# A minibinder for a Bacillus DUF5065 protein, mutation by mutation

Our target is a DUF5065 domain-containing protein from Bacillus: MKTMKKKIGMTMLASAIALGGLATLELAKPVSKVAAASGYGASVNTTHANWYVGTNEWVHIKIKNDNKDYEVELRMQPQILKNGVWVNVNNPLISWFLPGEYVGMSIDIGKLNYKGVGITEKGTYRLKVDTLKTTDSGAGSEYLGTFNTDVFYLK

We start from this 90-residue minibinder: MDPNEEFEAKLEKAVKEGIVFDVEKVAKEIAKEGTKTAKKMADAVRRKAKGKKLIAYQVFKDKEGNSVIKIALQDKNGKVEVKQVLYKKE

In silico complex, binder last:
Amino acid sequence: MKTMKKKIGMTMLASAIALGGLATLELAKPVSKVAAASGYGASVNTTHANWYVGTNEWVHIKIKNDNKDYEVELRMQPQILKNGVWVNVNNPLISWFLPGEYVGMSIDIGKLNYKGVGITEKGTYRLKVDTLKTTDSGAGSEYLGTFNTDVFYLK
Amino acid sequence: MDPNEEFEAKLEKAVKEGIVFDVEKVAKEIAKEGTKTAKKMADAVRRKAKGKKLIAYQVFKDKEGNSVIKIALQDKNGKVEVKQVLYKKE
């Protein structure tokens, strides 16, 4: 690790990414329609409706990329329903999936972002999923669209 | 010690100190385990970091034994994104 340092190129803009969830709180008017748990050739579904929020609680999701020709990157933003509007909580989980890949995974809902703000509030949740096509042999991406998972509940 | 908390600490330090990793050296280190999954992770680091600065990374096993790689990438505009991928245990 110490021998890996080569360059200095970071700015305070990195902190702005860590605070991305705060910026989307100002967008406290999410789309009222719930899209299907799939879109643009990808699907994201929780395996159960009810989950326990705690230090070791894991949310199980199934992710499928049905596109045969390209890899997708999914940006999965957890949101809580408050007073009829969806509010971003935490930062998005960003993962990529090869063509045709089907993955069941467990994620620690309390540590979905790089700034470590755990989700401990009981309530109605969903993942807002931005779907991007990977371009430039993996180096770039093209936004395809957004869909939402079915709601799930943290108890 | 939680690997996700360890990754966050590394990233925060890298942001503060301007740390940037040599992508090929990191990929070779990851691939040293010699497994198919290690090679996939190394290849992914090379692909995803192309044209970007690699400022943090962490390879670990989750509680179910799956291999996870987390990386933090900084683009030309200084924007930092954290990405991760899980590979089911073989």

The site centres on an exposed target strand carrying I94 and W96. The binder lays its third strand alongside, with its Q84 hydrogen-bonded to target I94, backbone to backbone. Its third helix covers target W96, and nearby the target presents the charged residues E71, E73 and R75.

All the structures and binding outcomes here are computed, with no measurements behind them. We build each candidate from the running best and compare the two.

## E29Y and E64K

Binder E29, in the second helix, has no stable contact with the target. E64, in a binder loop, hydrogen-bonds to target S106. Introducing E29Y and E64K sharply decreases the predicted affinity, so we keep the starting design.

The candidate cannot be placed reliably on the target, which leaves us no contacts to explain the loss.

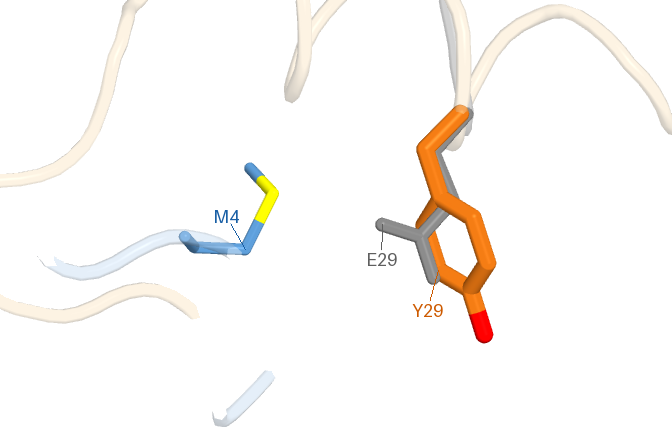
E29Y overlaid on the starting pose near target M4, with the old side chain gray, the new one orange and the target blue. Here and below, any dashes link polar atoms that lie close in one sampled model; only those that persist from model to model count as bonds in the text.

## V15K and I69L

Binder V15 sits in the first helix and I69 in the second strand, neither in lasting contact with the target. The predicted effect of V15K and I69L on binding is strongly positive, and this becomes the running best.

The binder shifts, yet neither new residue engages the target, so their contacts don't explain the gain. Perhaps one or both adjust the binder's own fold.

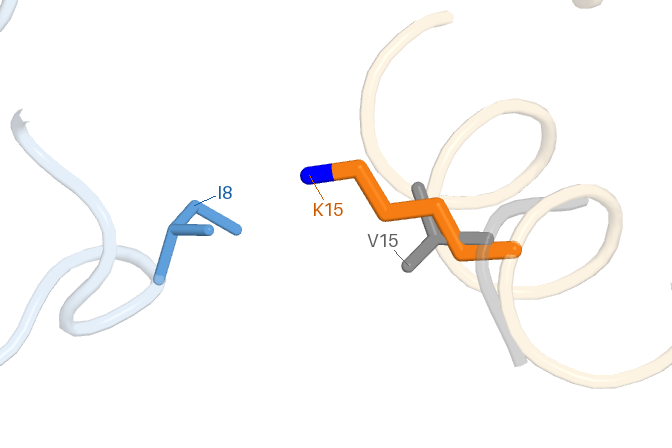
V15K near target I8, with the old binder overlaid on the new pose.

## V85M and K88Y

On the binder's third strand, V85 rests against target W96, while K88, in the loop beyond, has no regular partner. With V85M and K88Y, the binder is expected to bind about as tightly, and we keep neither.

M85 reaches target W96 and F97. Y88 lies against target V103 and hydrogen-bonds to the backbone of G104, and binder L69 now meets target W96. Notice that extra contacts need not improve the prediction.

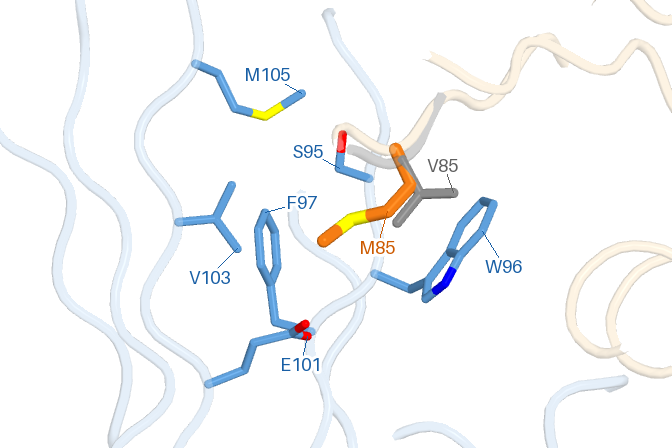
V85M with target W96, F97 and E101.

## E12Y and Y87A

Binder E12, in the first helix, holds nothing on the target, and Y87, on the third strand, only grazes target W96. With E12Y and Y87A, the prediction is that the binder may well bind far less avidly. The running best stands.

Y12 hydrogen-bonds to target E71 and leans on W96, A87 makes no lasting contact, and the binder adopts a different pose. The new tyrosine may favor a poorer arrangement, or the old one may have supported the strand.

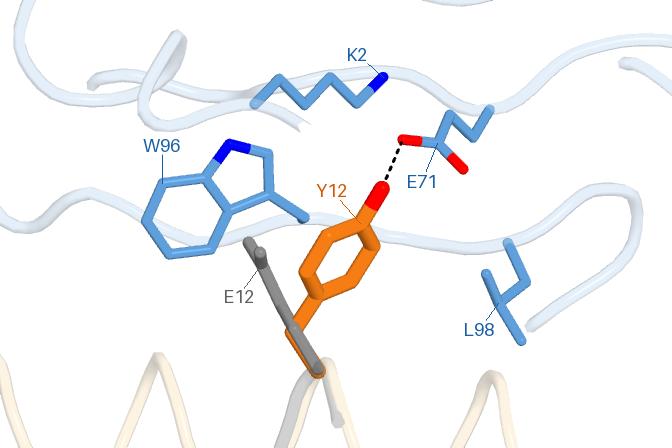
E12Y with target E71, W96 and L98, the old binder overlaid on the new pose.

## K40M and V85K

Binder K40, in the third helix, lacks a steady partner, and V85, you'll recall, rests on target W96. Predicted engagement of the target by the K40M and V85K candidate intensifies. Both mutations join the running best.

In a shifted pose, K85 still lies against target W96, but adds a hydrogen bond to its backbone and a salt bridge to target E101. Lysine plausibly suits this spot, offering a hydrocarbon stem to the ring and a charged tip to the acid. M40 finds no partner, though we cannot exclude a contribution from it.

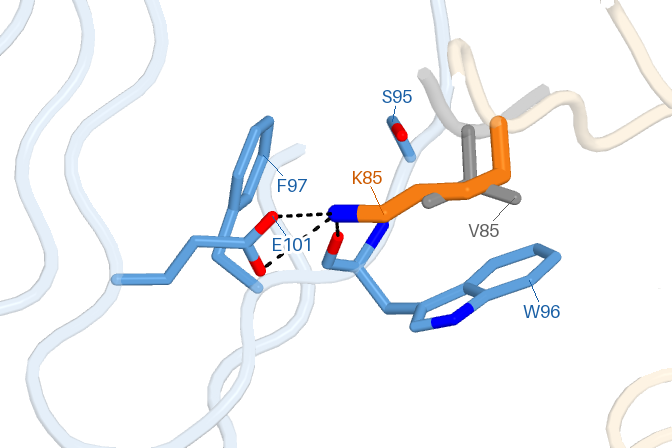
V85K with target S95, W96, F97 and E101.

## E64D and K83Y

Binder E64 now just brushes target S106. On the third strand, K83 forms a salt bridge with target E73 and touches I94, but sits near the target's positive R75. Introducing E64D and K83Y leaves the predicted affinity about the same, so neither stays.

D64 still brushes target S106. Y83 covers target E73, I94 and W96 and hydrogen-bonds to R75, while a shift brings binder R47 against target G138. New packing and less repulsion may offset the lost bridge.

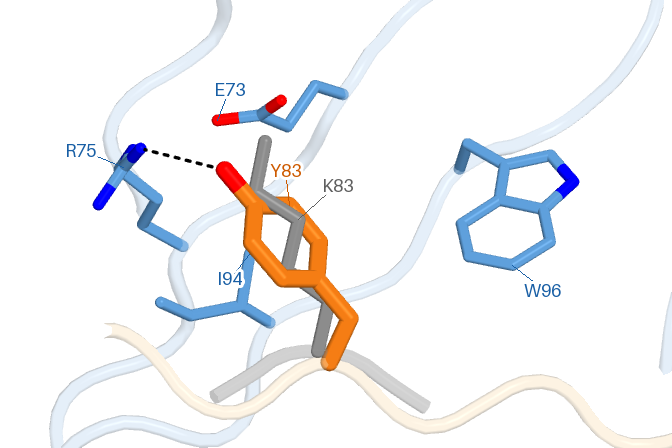
K83Y with target E73, R75, I94 and W96.

## E8Y and K85D

Binder E8, in the first helix, lies against target Y114 and K115, and binder K85 holds target W96 and E101. The computed effect of E8Y and K85D on binding is strongly negative, and we drop both.

No dependable pose emerges. Aspartate would put a negative charge near target E101, a likely penalty, but the bulky Y8 could also be responsible.

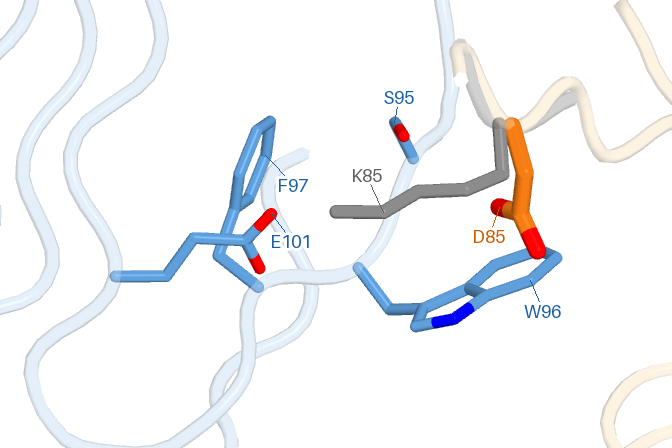
K85D overlaid on the earlier pose, with target W96 and E101.

## E81S and K83N

On the binder's third strand, E81 pairs with target R75 and K83 with target E73, and both touch target I94. With E81S and K83N, the binder is expected to bind less tightly. We keep the running best.

The pose shifts and S81 loses contact, while N83 sits against target I94 and W96. Giving up both salt bridges at once is the likely cost.

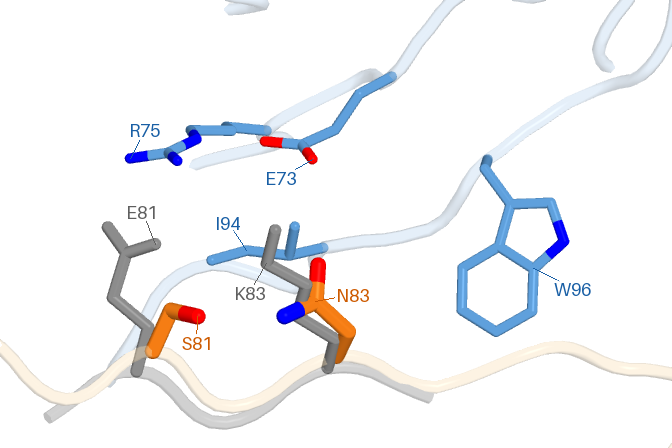
K83N and E81S with target E73, R75, I94 and W96.

## E64K and K70R

Binder E64 skims target S106, and K70, on the second strand, skims target N113 and Y114. With E64K and K70R, the modelled binder may well bind much as before, so we take neither.

The binder shifts, R70 settles against target Y114, and K64 has no stable contact. Since E64K is tolerated here, suspicion for the earlier loss falls on E29Y, although the surrounding sequence differs.

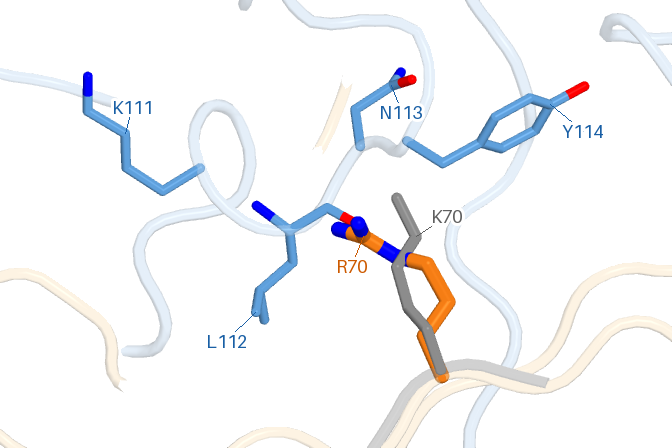
K70R with target N113 and Y114, the old binder overlaid on the new pose.

## F7L and K48R

Binder F7, in the first helix, has no consistent target contact. K48, in the third, bridges to target E71 and leans on W96. Predicted engagement by the F7L and K48R candidate persists essentially unchanged, as does the running best.

After a shift, L7 grazes target Y114. R48 keeps both of lysine's interactions and also meets target G138, hydrogen-bonding to its backbone. Either long, positive side chain seems to serve.

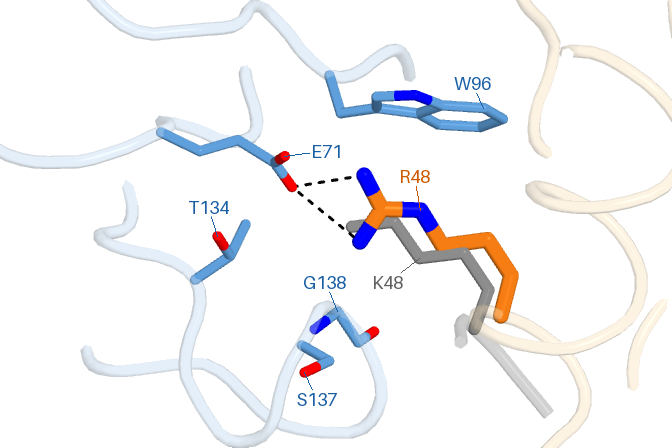
K48R with target E71, W96 and G138.

## N4V and R47K

In the binder's first helix, N4 lightly touches target K111 and Y114. In its third, R47 bridges to target E71. Introducing N4V and R47K leaves the computed affinity roughly where it was, and neither is carried forward.

The pose shifts, with V4 against target Y114 and G116. K47 loses the bridge and only skims the target loop from S137 to A139. That bridge may be dispensable, or V4 may compensate.

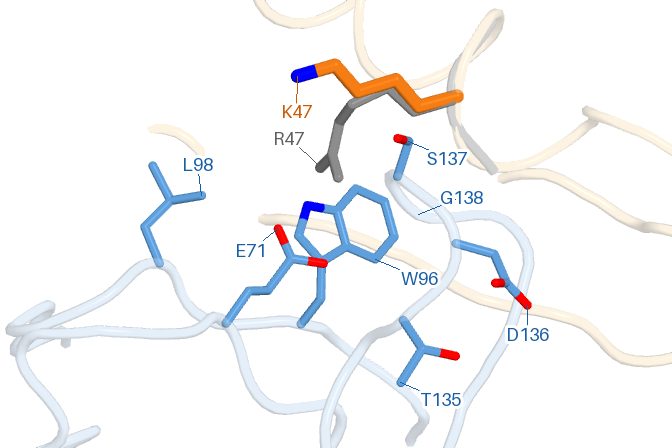
R47K with target E71, W96, S137 and G138.

## K85I and K88H

Binder K85 engages target W96 and E101, while binder K88 just reaches target G104. The predicted effect of K85I and K88H on binding is strongly negative, so the running best stays.

We have no trustworthy pose to inspect. Isoleucine cannot make lysine's polar contacts, but neither could valine or methionine, which were tolerated earlier. That loss alone may not explain so large a drop, and H88 could share the blame.

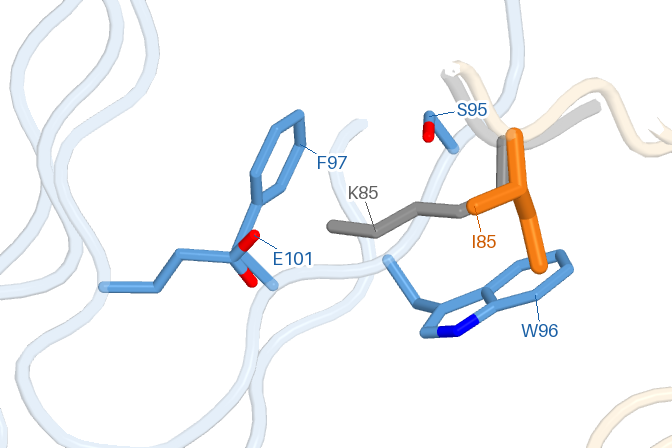
K85I overlaid on the earlier pose, with target W96 and E101.

## K83Y and L86W

Back on the third strand, binder K83 pairs with target E73, and binder L86 rests on target M105. With K83Y and L86W, the binder is expected to bind about as tightly. We keep neither.

Y83 trades the bridge for contact with target W96 while still touching I94, and W86 spreads across target L93, M105 and I107. This surface apparently accommodates aromatic rings without rewarding them.

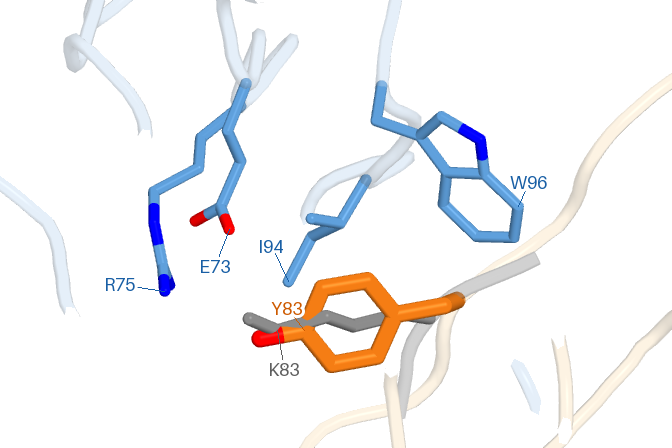
K83Y with target E73, R75, I94 and W96.

## E5K and M40R

Binder E5 and M40, in the first and third helices, have no lasting target contacts. With E5K and M40R, the modelled binder may well bind just as before, and we leave both behind.

In a shifted pose, K5 brushes target G116 and R40 brushes target L98, probably too lightly to matter.

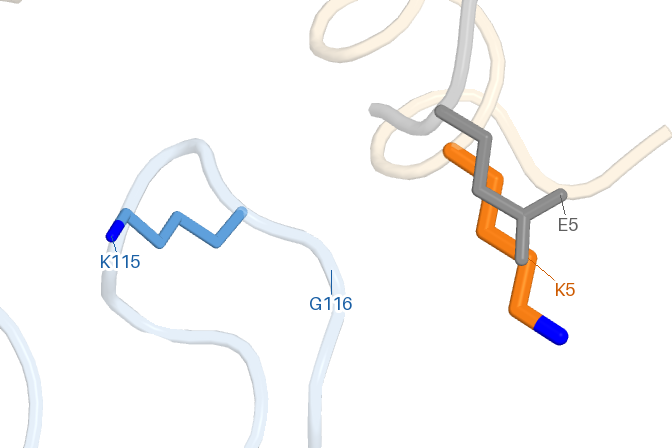
E5K with target K115 and G116.

## N4T and E81Q

Binder N4 grazes target K111 and Y114. Binder E81 bridges to target R75 but lies near the target's negative E73. Computed engagement by the N4T and E81Q candidate stays about level, so the running best holds.

T4 skims target K111 and N113, Q81 skims target R75 and I94, and a shift brings binder K88 onto target V103. Neutral glutamine removes both an attraction and a repulsion, which may roughly cancel.

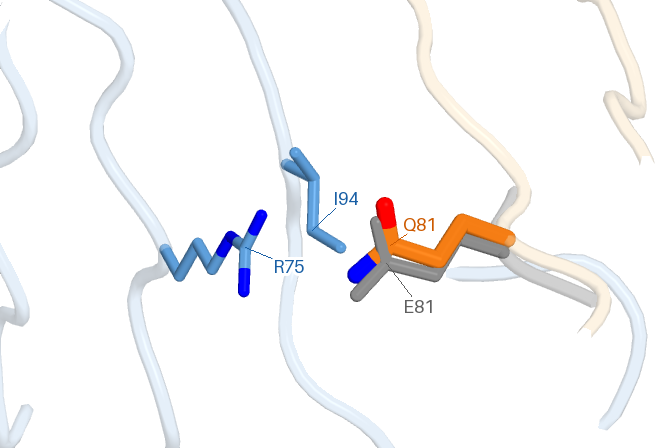
E81Q with target R75 and I94.

## F7W and K63I

Binder F7 has no steady partner, while K63, in a loop, lies against target W58. Introducing F7W and K63I leaves the predicted affinity essentially unchanged, and we adopt neither.

The binder shifts, and neither new residue holds the target, suggesting that the contact with target W58 contributes little.

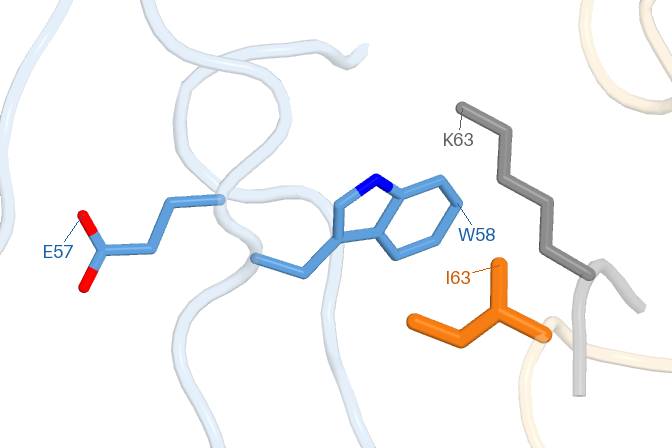
K63I with target E57 and W58.

## M41Q and E64K

Binder M41, in the third helix, makes no regular target contact, and E64 brushes target S106. The predicted effect of M41Q and E64K on binding is neutral, leaving the running best in place.

Q41 finds no partner, and K64 only grazes target H60. Again, this binder loop seems indifferent to charge.

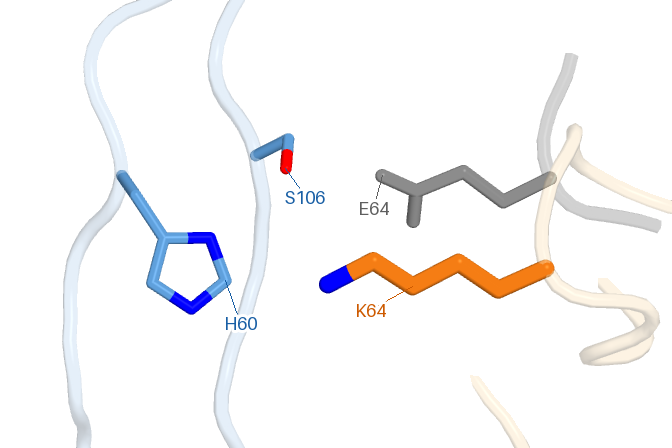
E64K with target H60 and S106.

## What this target wants

Our best design overall carries V15K, K40M, I69L and V85K, and is predicted to bind far better than the start: MDPNEEFEAKLEKAKKEGIVFDVEKVAKEIAKEGTKTAKMMADAVRRKAKGKKLIAYQVFKDKEGNSVLKIALQDKNGKVEVKQKLYKKE

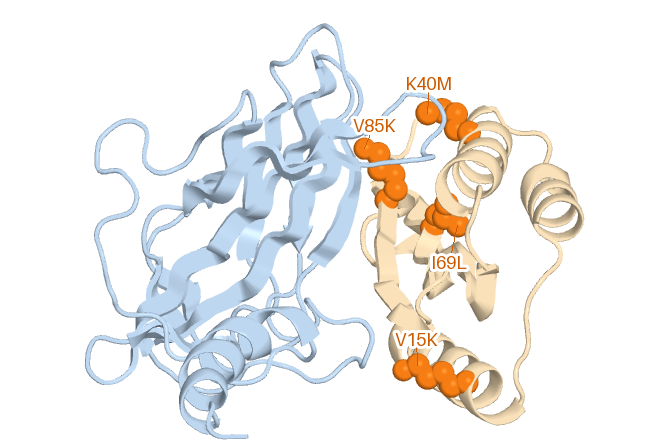
The final complex, with the target pale blue, the binder pale orange and side chains that differ from the start as orange spheres.

So what should we take away? The predictions favor a binder strand paired with the target's through Q84, with a hydrophobic residue at binder position 86 against target M105. They favor surrounding target W96 with binder A44, a lysine or arginine at 48 that also reaches target E71, and a lysine at 85 that also reaches target E101.

They also favor keeping binder K15 and L69, whose joint benefit the contacts leave unexplained, and an acid at 81 and a base at 83, facing target R75 and E73. Either bridge can apparently go, but the candidate lacking both fares worse.

What they disfavor most are the candidates that replace binder K85 with aspartate or isoleucine, combine E12Y with Y87A, or carry E29Y, though each verdict rests on paired mutations. Simply adding bulk or light contacts around the rim brings no predicted gain.